User: Which surface does this minibinder cover on its target, a neocarzinostatin family protein from Micromonosporaceae?

Target: MSLSRHFRRVLTAAVVMTATAVTTAAPAFAAAVIPLSWTASYAGAQAGGTATYTQDPFGITRTTTVKGVIKTGSGSGCFHAVIDAQGTSWTSPATCSGETAQSFLTTFQAVSIGRVPTVRLCSAAGTSACGTAVPLW

Starting binder: QLKGITLEEIEDSLAAASRIAERIDSPDIERQFRRLRRLARRMERDPDAVTADDVRAYAAILSRIVDLAMQ

In silico complex, binder last:
């Protein structure tokens, strides 16, 4: 009942200040943002996963981690995920028909104003045809 | 039309960057803030001439200011 609202306020870094002889110290804990689930599709293939981010103290940038899996399903050929963050793009490894579903993970920093970062599922062949862009924030 | 950033977002981000430059006495931050402001004024003066590269550069300067402030 009260756990979801106050959980993020429990984190404290005070532990390190009181130790007198500790040769190893646990890293300070940081609050994590709740993951966003996302799905994207194109031409019978699907991709899905999560996106999480941490906001910088000034509220200007978000360091974003995207995890996903591509499943070709009834799709033919090879597919990859394309992330666009304010004109800069990242492309996952391709997964082709008949292959085991492939996972990917990437981290990027983006400004929290303007267009939100998106992911698309695309053909990995010459024309780079893609499905609908899906927001990651 | 500014290729996915609005005039309001430009002004808000300039204000945020100005507060960083005022709080943190750093020649590097001040230099990046002047670059940011110069690009913002150009984009506001002629919005129809704004390119995707302009928006990418603006975002990159904002990110650089944050990185410098975090040092």
């Amino acid at each position: 009942m009260s756990l979801s609202r106050h959980f993020r306020r429990v984190l404290t870094a005070a532990v390190v200040m009181t130790a007198t002889a500790v040769t190893t110290a646990a890293p300070a804990f940081a609050a994590a943002v709740i993951p966003l689930s996302w799905t994207a599709s194109y031409a019978g293939a699907q991709a899905g996963g999560t996106a999480t981010y941490t906001q910088d103290p000034f509220g200007i940038t978000r360091t974003t981690t995207v995890k996903g899996v591509i499943k070709t399903g009834s799709g033919s050929g090879c597919f990859h995920a394309v992330i666009d963050a304010q004109g800069t793009s990242w492309t996952s490894p391709a997964t082709c028909s008949g292959e085991t579903a492939q996972s990917f993970l990437t981290t990027f920093q983006a400004v929290s104003i303007g267009r939100v970062p998106t992911v698309r599922l695309c053909s990995a062949a010459g024309t780079s045809a893609c499905g609908t862009a899906v927001p990651l924030w | 039309q500014l290729k996915g950033i609005t005039l309001e977002e430009i002004e808000d981000s300039l204000a945020a960057a100005s507060r960083i430059a005022e709080r943190i006495d750093s020649p590097d931050i001040e230099r990046q803030f002047r670059r940011l402001r110069r690009l913002a004024r150009r984009m506001e003066r002629d919005p129809d001439a704004v390119t995707a590269d302009d928006v990418r550069a603006y975002a990159a300067i904002l990110s650089r200011i944050v990185d410098l402030a975090m040092q």

Reply: It covers the target's strand residues Thr61, Gln109 and Val111, along with loops bearing Phe58, Ile60, Gly87 and Ile113 to Arg115. The 71-residue binder meets them with helices 1 and 3 and its opening loop. Every structure and effect on binding here is a computed judgment of the interface, with nothing measured. Each trial builds on the best design so far, the incumbent.

User: Is the variant with isoleucine 5 to valine and glutamate 9 to glutamine worse at binding than the start?

Reply: Yes, it is predicted to be far worse. In the start, binder Ile5 grazes target Ile113 and Gly114, while Glu9 in helix 1 rests against Ile113 and hydrogen-bonds to the Gly114 backbone. The variant has no reliable placement, and neither swap can be blamed alone.

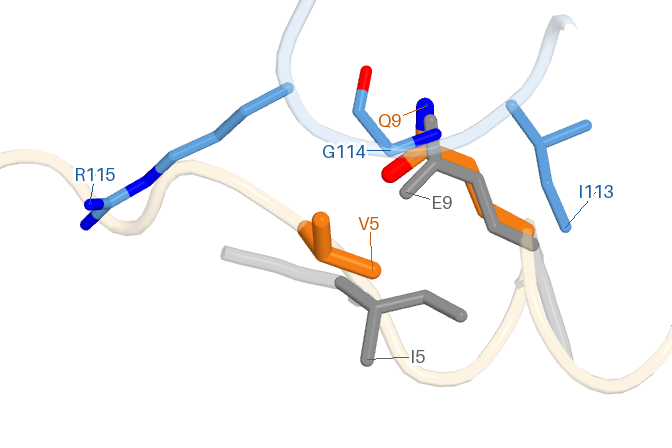
Isoleucine 5 to valine and glutamate 9 to glutamine, overlaid on the earlier pose near target Ile113, Gly114 and Arg115, with old side chains gray, new ones orange and target residues blue. Dashes in these pictures mark polar contacts in a single prediction; some don't hold up in repeat predictions, and the text doesn't count them.

User: Were the binder to carry glutamate 9 to phenylalanine and arginine 56 to aspartate, how would it fare?

Reply: Likely worse than the incumbent. Binder Arg56, in helix 3, lies against target Gly87 and hydrogen-bonds to its backbone. Phenylalanine cannot reproduce the side-chain hydrogen bond of binder Glu9, but without a trustworthy model of the complex the cause stays open.

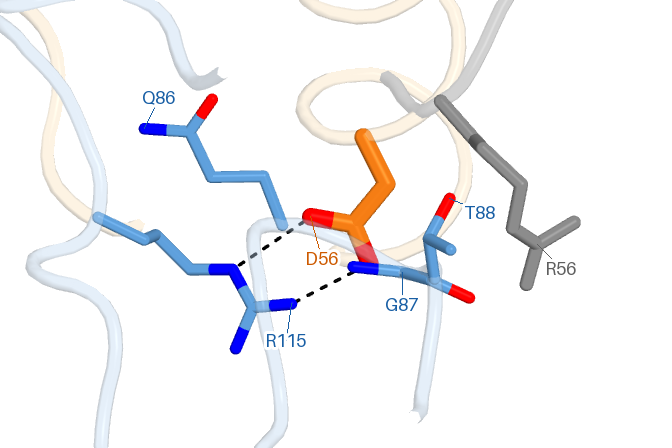
Arginine 56 to aspartate, near target Gln86, Gly87 and Arg115.

User: Does binding rise after serine 63 to leucine?

Reply: Yes, predicted binding rises sharply, making this the incumbent. Binder Ser63, in helix 3, only skims target Thr61, Gln109 and Val111. Leucine settles against these and Ala110, and binder Ile5 now rests on target Ile113. The greasy side chain probably covers strand surface that serine leaves open.

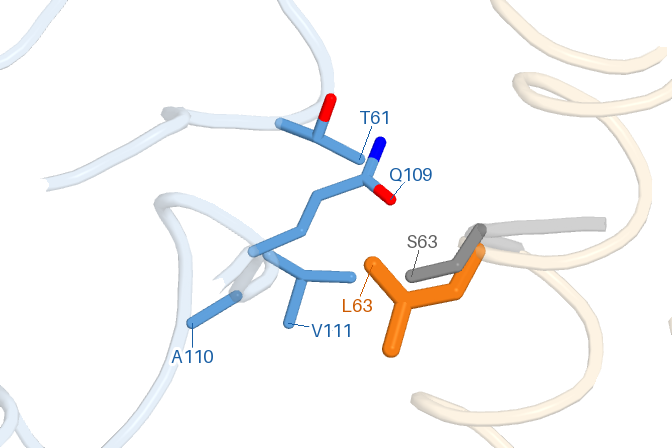
Serine 63 to leucine, with target Thr61, Gln109, Ala110 and Val111.

User: Do arginine 56 to histidine and leucine 63 to tyrosine bring stronger binding?

Reply: No, modelled binding weakens greatly. The incumbent sets Arg56 against target Gln86 and Gly87 and Leu63 against the strands, whereas the variant cannot be placed with confidence. Tyrosine may be too bulky, though histidine could share the blame.

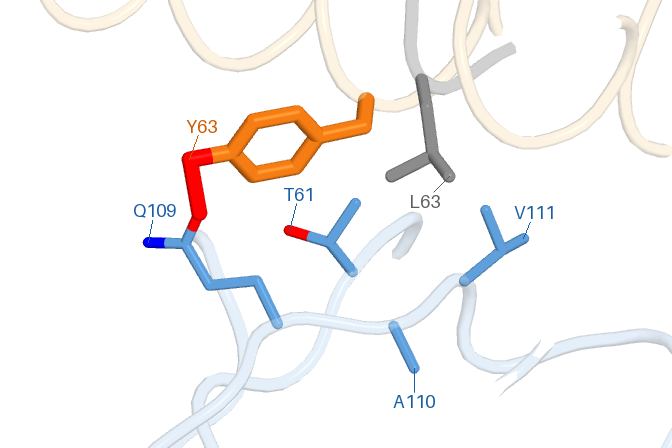
Leucine 63 to tyrosine, with target Thr61, Gln109, Ala110 and Val111.

User: If arginine 56 to aspartate and methionine 70 to glutamine went in, would the complex be more or less stable?

Reply: More stable, by prediction, and both swaps carry forward. Binder Asp56 keeps contact with target Gln86 and Gly87, hydrogen-bonds to the Gly87 backbone and forms a salt bridge with Arg115. Late in helix 3, Gln70 only brushes target Pro57 and Phe58, where methionine sits snugly. Binder Gly4 and Glu9 lose their hydrogen bonds to the target. Charge pairing plausibly outweighs these losses, although this trial does not separate the swaps.

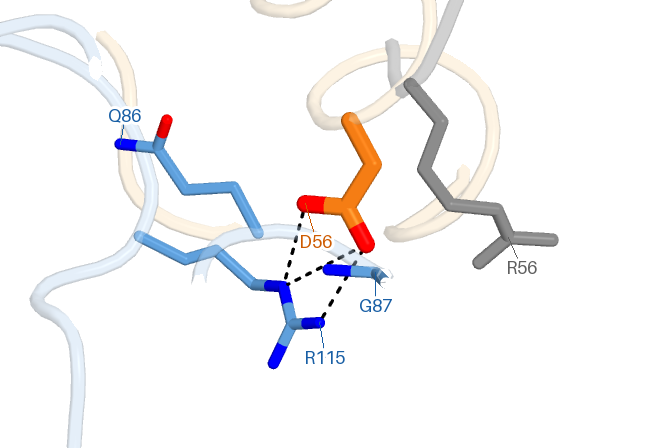
Arginine 56 to aspartate, with target Gln86, Gly87 and Arg115.

User: Is the variant with serine 13 to glutamine and glutamine 70 to leucine a worse binder than the incumbent?

Reply: Yes, it is computed to be worse. Binder Gln13, in helix 1, leans on target Ile113, which serine hardly reaches, and Leu70 fits against target Pro57 and Phe58. These closer contacts do not explain the decline.

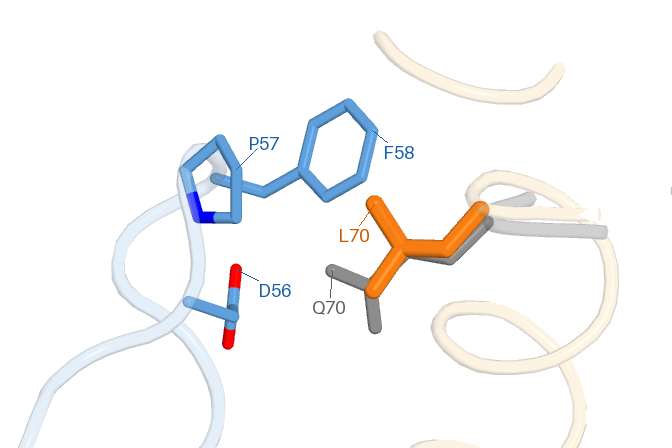
Glutamine 70 to leucine, beside target Asp56, Pro57 and Phe58.

User: How would the binder fare with glutamate 9 to phenylalanine and tyrosine 58 to phenylalanine?

Reply: Likely far worse. In the incumbent, Glu9 lies against target Ile113, which Tyr58 of helix 3 just grazes. No dependable arrangement emerges for the variant. Both trials with Phe9 lose ground, casting suspicion on it, but neither tests it alone.

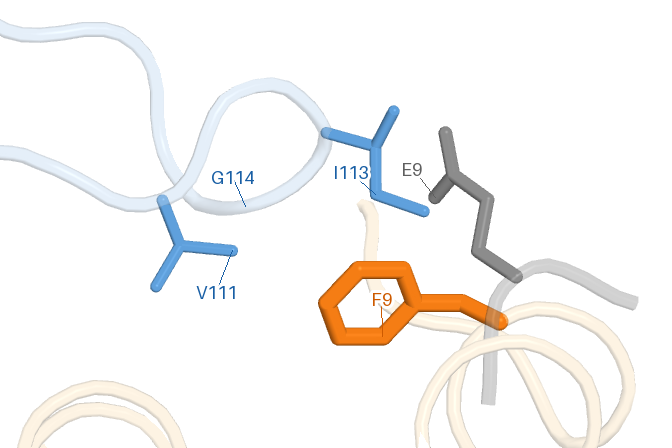
Glutamate 9 to phenylalanine, near target Val111, Ile113 and Gly114.

User: Determine whether binding rises after aspartate 56 to alanine.

Reply: No, predicted binding falls steeply. Binder Ala56 scarcely reaches target Gln86 and gives up both the Arg115 salt bridge and the Gly87 hydrogen bond. New contacts from binder Lys3 and Leu63 do not compensate. As a lone swap, this suggests that the carboxylate matters.

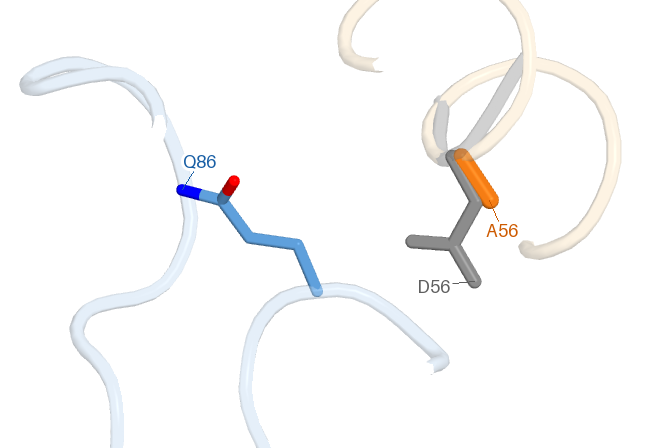
Aspartate 56 to alanine near target Gln86, with the old binder overlaid on the new pose.

User: Does leucine 63 to valine bring stronger binding than the incumbent's?

Reply: No, expected binding is about the same, so leucine stays. Binder Leu63 here meets target Thr61 and Gln109, while valine meets Gln109 and Ala110, so a smaller aliphatic group seems sufficient. Binder Asp67 gains a hydrogen bond to target Gln109, and binder Asp56 loses its bond to target Gly87.

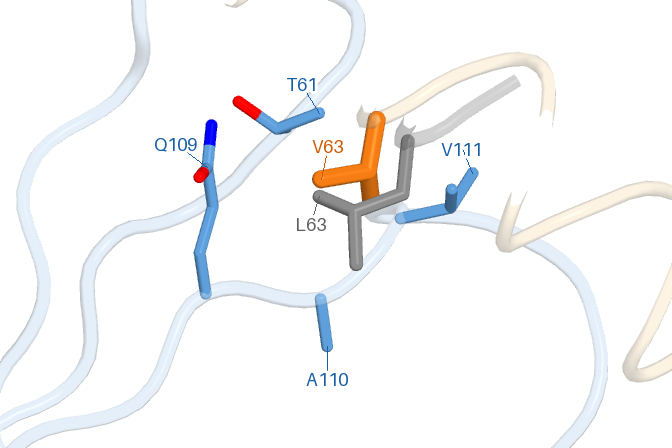
Leucine 63 to valine, with target Thr61, Gln109, Ala110 and Val111.

User: With alanine 59 to isoleucine and leucine 63 to phenylalanine, would the complex be more or less stable?

Reply: Much less stable, as modelled. Binder Ala59, in helix 3, touches target Gln86 and Val111, but isoleucine keeps only Val111. Binder Phe63 spreads further over the strands, while binder Asp56 loses its contact with target Gln86 and its Gly87 hydrogen bond. The combined bulk may prop the helix away from that loop.

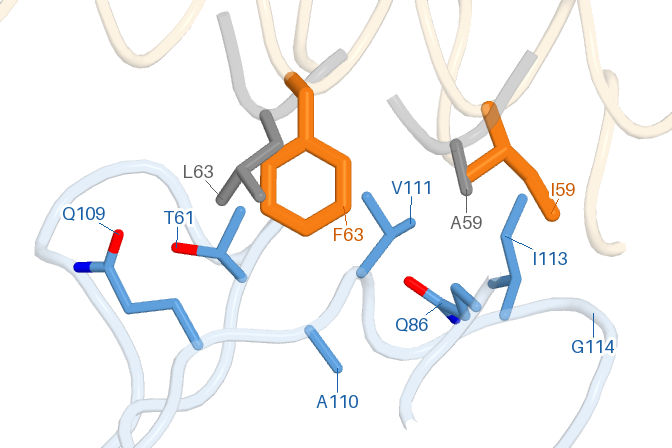
Alanine 59 to isoleucine and leucine 63 to phenylalanine, with target Thr61, Gln86, Gln109 and Val111.

User: Is binding worse with glycine 4 to lysine and isoleucine 20 to valine?

Reply: Yes, far worse in the prediction. Gly4, in the binder's loop, lightly touches target Gly114 and Arg115, whereas lysine finds no lasting partner. Val20, in helix 1, keeps isoleucine's contact with target Phe58. The binder shifts, loosening its hold on target Gln86 and Gly87. Lost glycine flexibility or the shorter valine could be responsible.

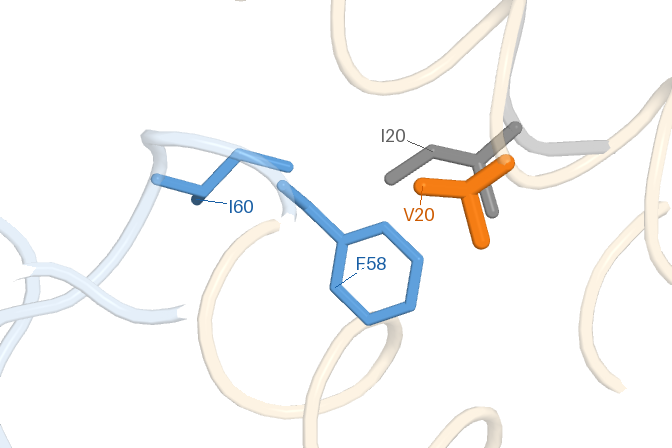
Isoleucine 20 to valine, beside target Phe58 and Ile60.

User: Were the binder to carry alanine 59 to tyrosine, how would it fare?

Reply: Likely on par with the incumbent, so alanine stays. Tyrosine retains target Gln86 and Val111, reaches Gly114 and Arg115, and hydrogen-bonds to the Arg115 backbone. Binder Asp56 meanwhile loses its Gln86 contact and Gly87 hydrogen bond. Gains and losses may cancel, and bulk at position 59 is evidently tolerable in itself.

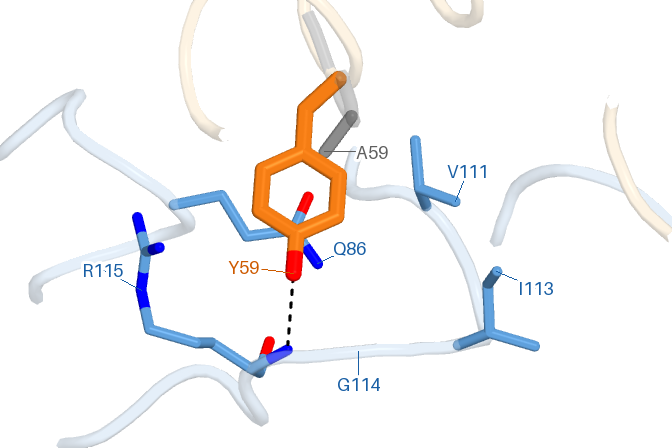
Alanine 59 to tyrosine, with target Gln86, Val111, Gly114 and Arg115.

User: Does binding rise after isoleucine 20 to glutamate and glutamine 70 to glycine?

Reply: No, computed binding drops heavily. In the incumbent, Ile20 rests on target Phe58 and Gln70 skims the same loop, but the variant's position is uncertain. A charge probably suits that aromatic ring poorly, and glycine may also fray helix 3.

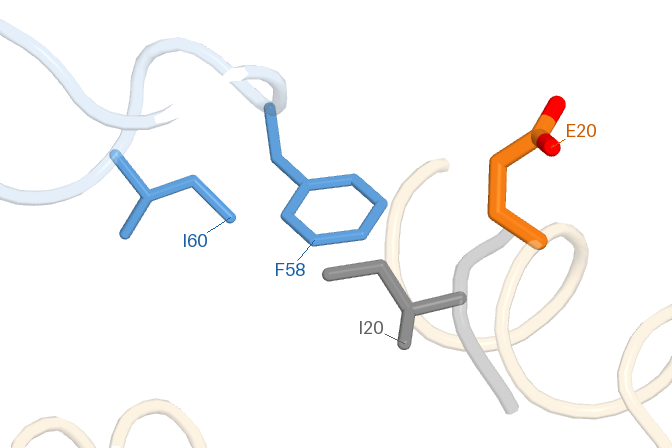
Isoleucine 20 to glutamate, overlaid on the earlier pose near target Phe58 and Ile60.

User: Do glycine 4 to lysine and leucine 62 to alanine produce stronger binding?

Reply: No, binding is predicted to be far weaker, with no convincing bound arrangement. Binder Leu62, in helix 3, covers target Ile60 and Val111, a hydrophobic patch that alanine is probably too short to fill. However, Lys4 appears in another poor variant, so the loss cannot be assigned to alanine alone.

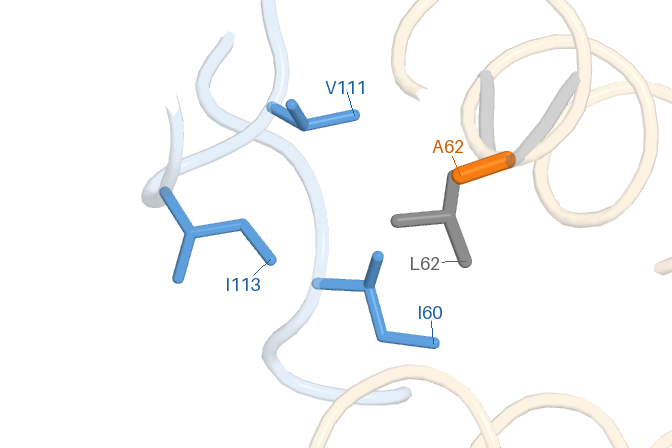
Leucine 62 to alanine, overlaid on the earlier pose near target Ile60, Val111 and Ile113.

User: If valine 66 to tryptophan went in, would the complex be more or less stable?

Reply: It is expected to be much less stable. Binder Val66, in helix 3, nestles among the target's Asp56, Ile60 and Thr61. Tryptophan trades Ile60 for Phe58, and the binder moves. Its Arg19 and Arg23 now reach target Phe58, but its Asp56 and Ala59 leave target Gln86. The large ring apparently does not fit valine's niche.

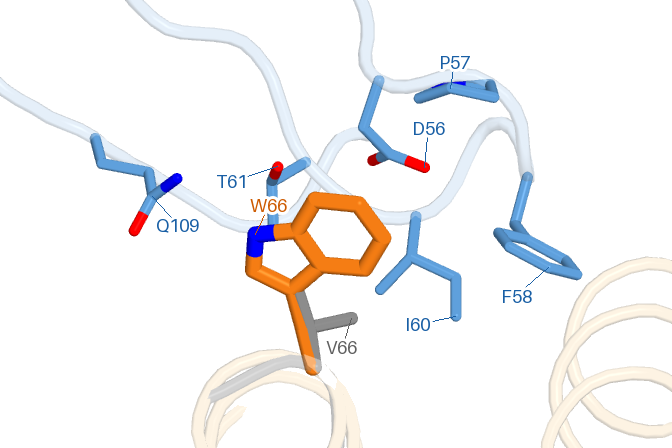
Valine 66 to tryptophan near target Asp56, Phe58, Ile60 and Thr61, with the old binder overlaid on the new pose.

User: Is the variant with isoleucine 5 to leucine and aspartate 67 to glutamine worse at binding?

Reply: No, it is predicted to be better and becomes the incumbent. Binder Leu5 lies against target Ile113 and Gly114, as isoleucine does. In helix 3, Gln67 grazes target Gln109, whereas the previous Asp67 has no consistent partner. Binder Gln70 gains a hydrogen bond to Gln109, while Leu63 leaves target Thr61. The new bond may help, but neither swap can take sole credit.

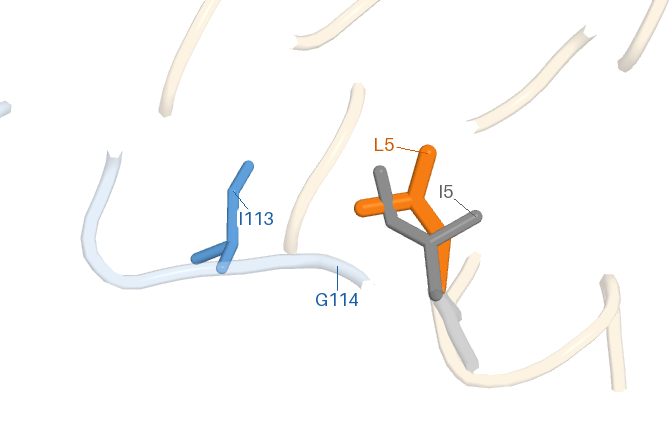
Isoleucine 5 to leucine, beside target Ile113 and Gly114.

User: Which design is best overall?

Reply: The one combining isoleucine 5 to leucine, arginine 56 to aspartate, serine 63 to leucine, aspartate 67 to glutamine and methionine 70 to glutamine. It is predicted to bind far better than the start, with a confidently modelled interface.

Final binder: QLKGLTLEEIEDSLAAASRIAERIDSPDIERQFRRLRRLARRMERDPDAVTADDVDAYAAILLRIVQLAQQ

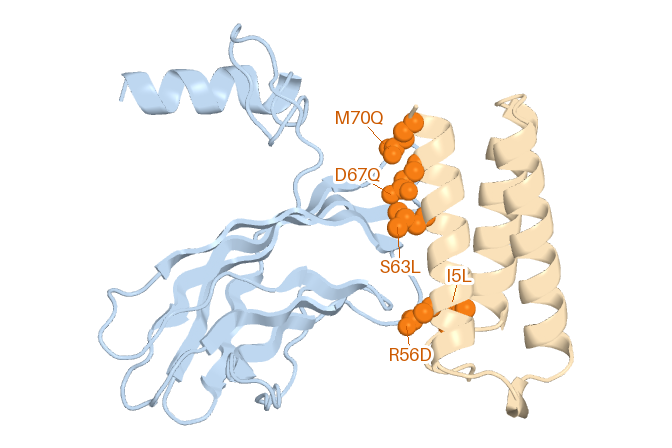
The whole final complex, with the target pale blue, the binder pale orange and side chains that differ from the start as orange spheres.

User: What does this target want from a binder?

Reply: The clearest predictions, from lone swaps, concern binder helix 3. They favor aspartate at 56 facing target Arg115, leucine or valine at 63 over target Gln109, and compact valine at 66 against target Ile60 and Thr61. Binder position 59 accepts alanine or tyrosine.

Paired swaps, less decisively, favor the binder's Leu62 on target Ile60 and Val111, its Ile20 on target Phe58, its Leu5 and Glu9 on target Ile113, and its Gln67 and Gln70 near target Gln109.

In the binder, the predictions argue against alanine at 56, serine at 63 and tryptophan at 66, and more tentatively against aromatics at 9 or 63, lysine at 4, glutamate at 20 and alanine at 62. Overall they favor well-fitted aliphatic side chains flanked by matching polar partners, and extra contact alone does not reliably help.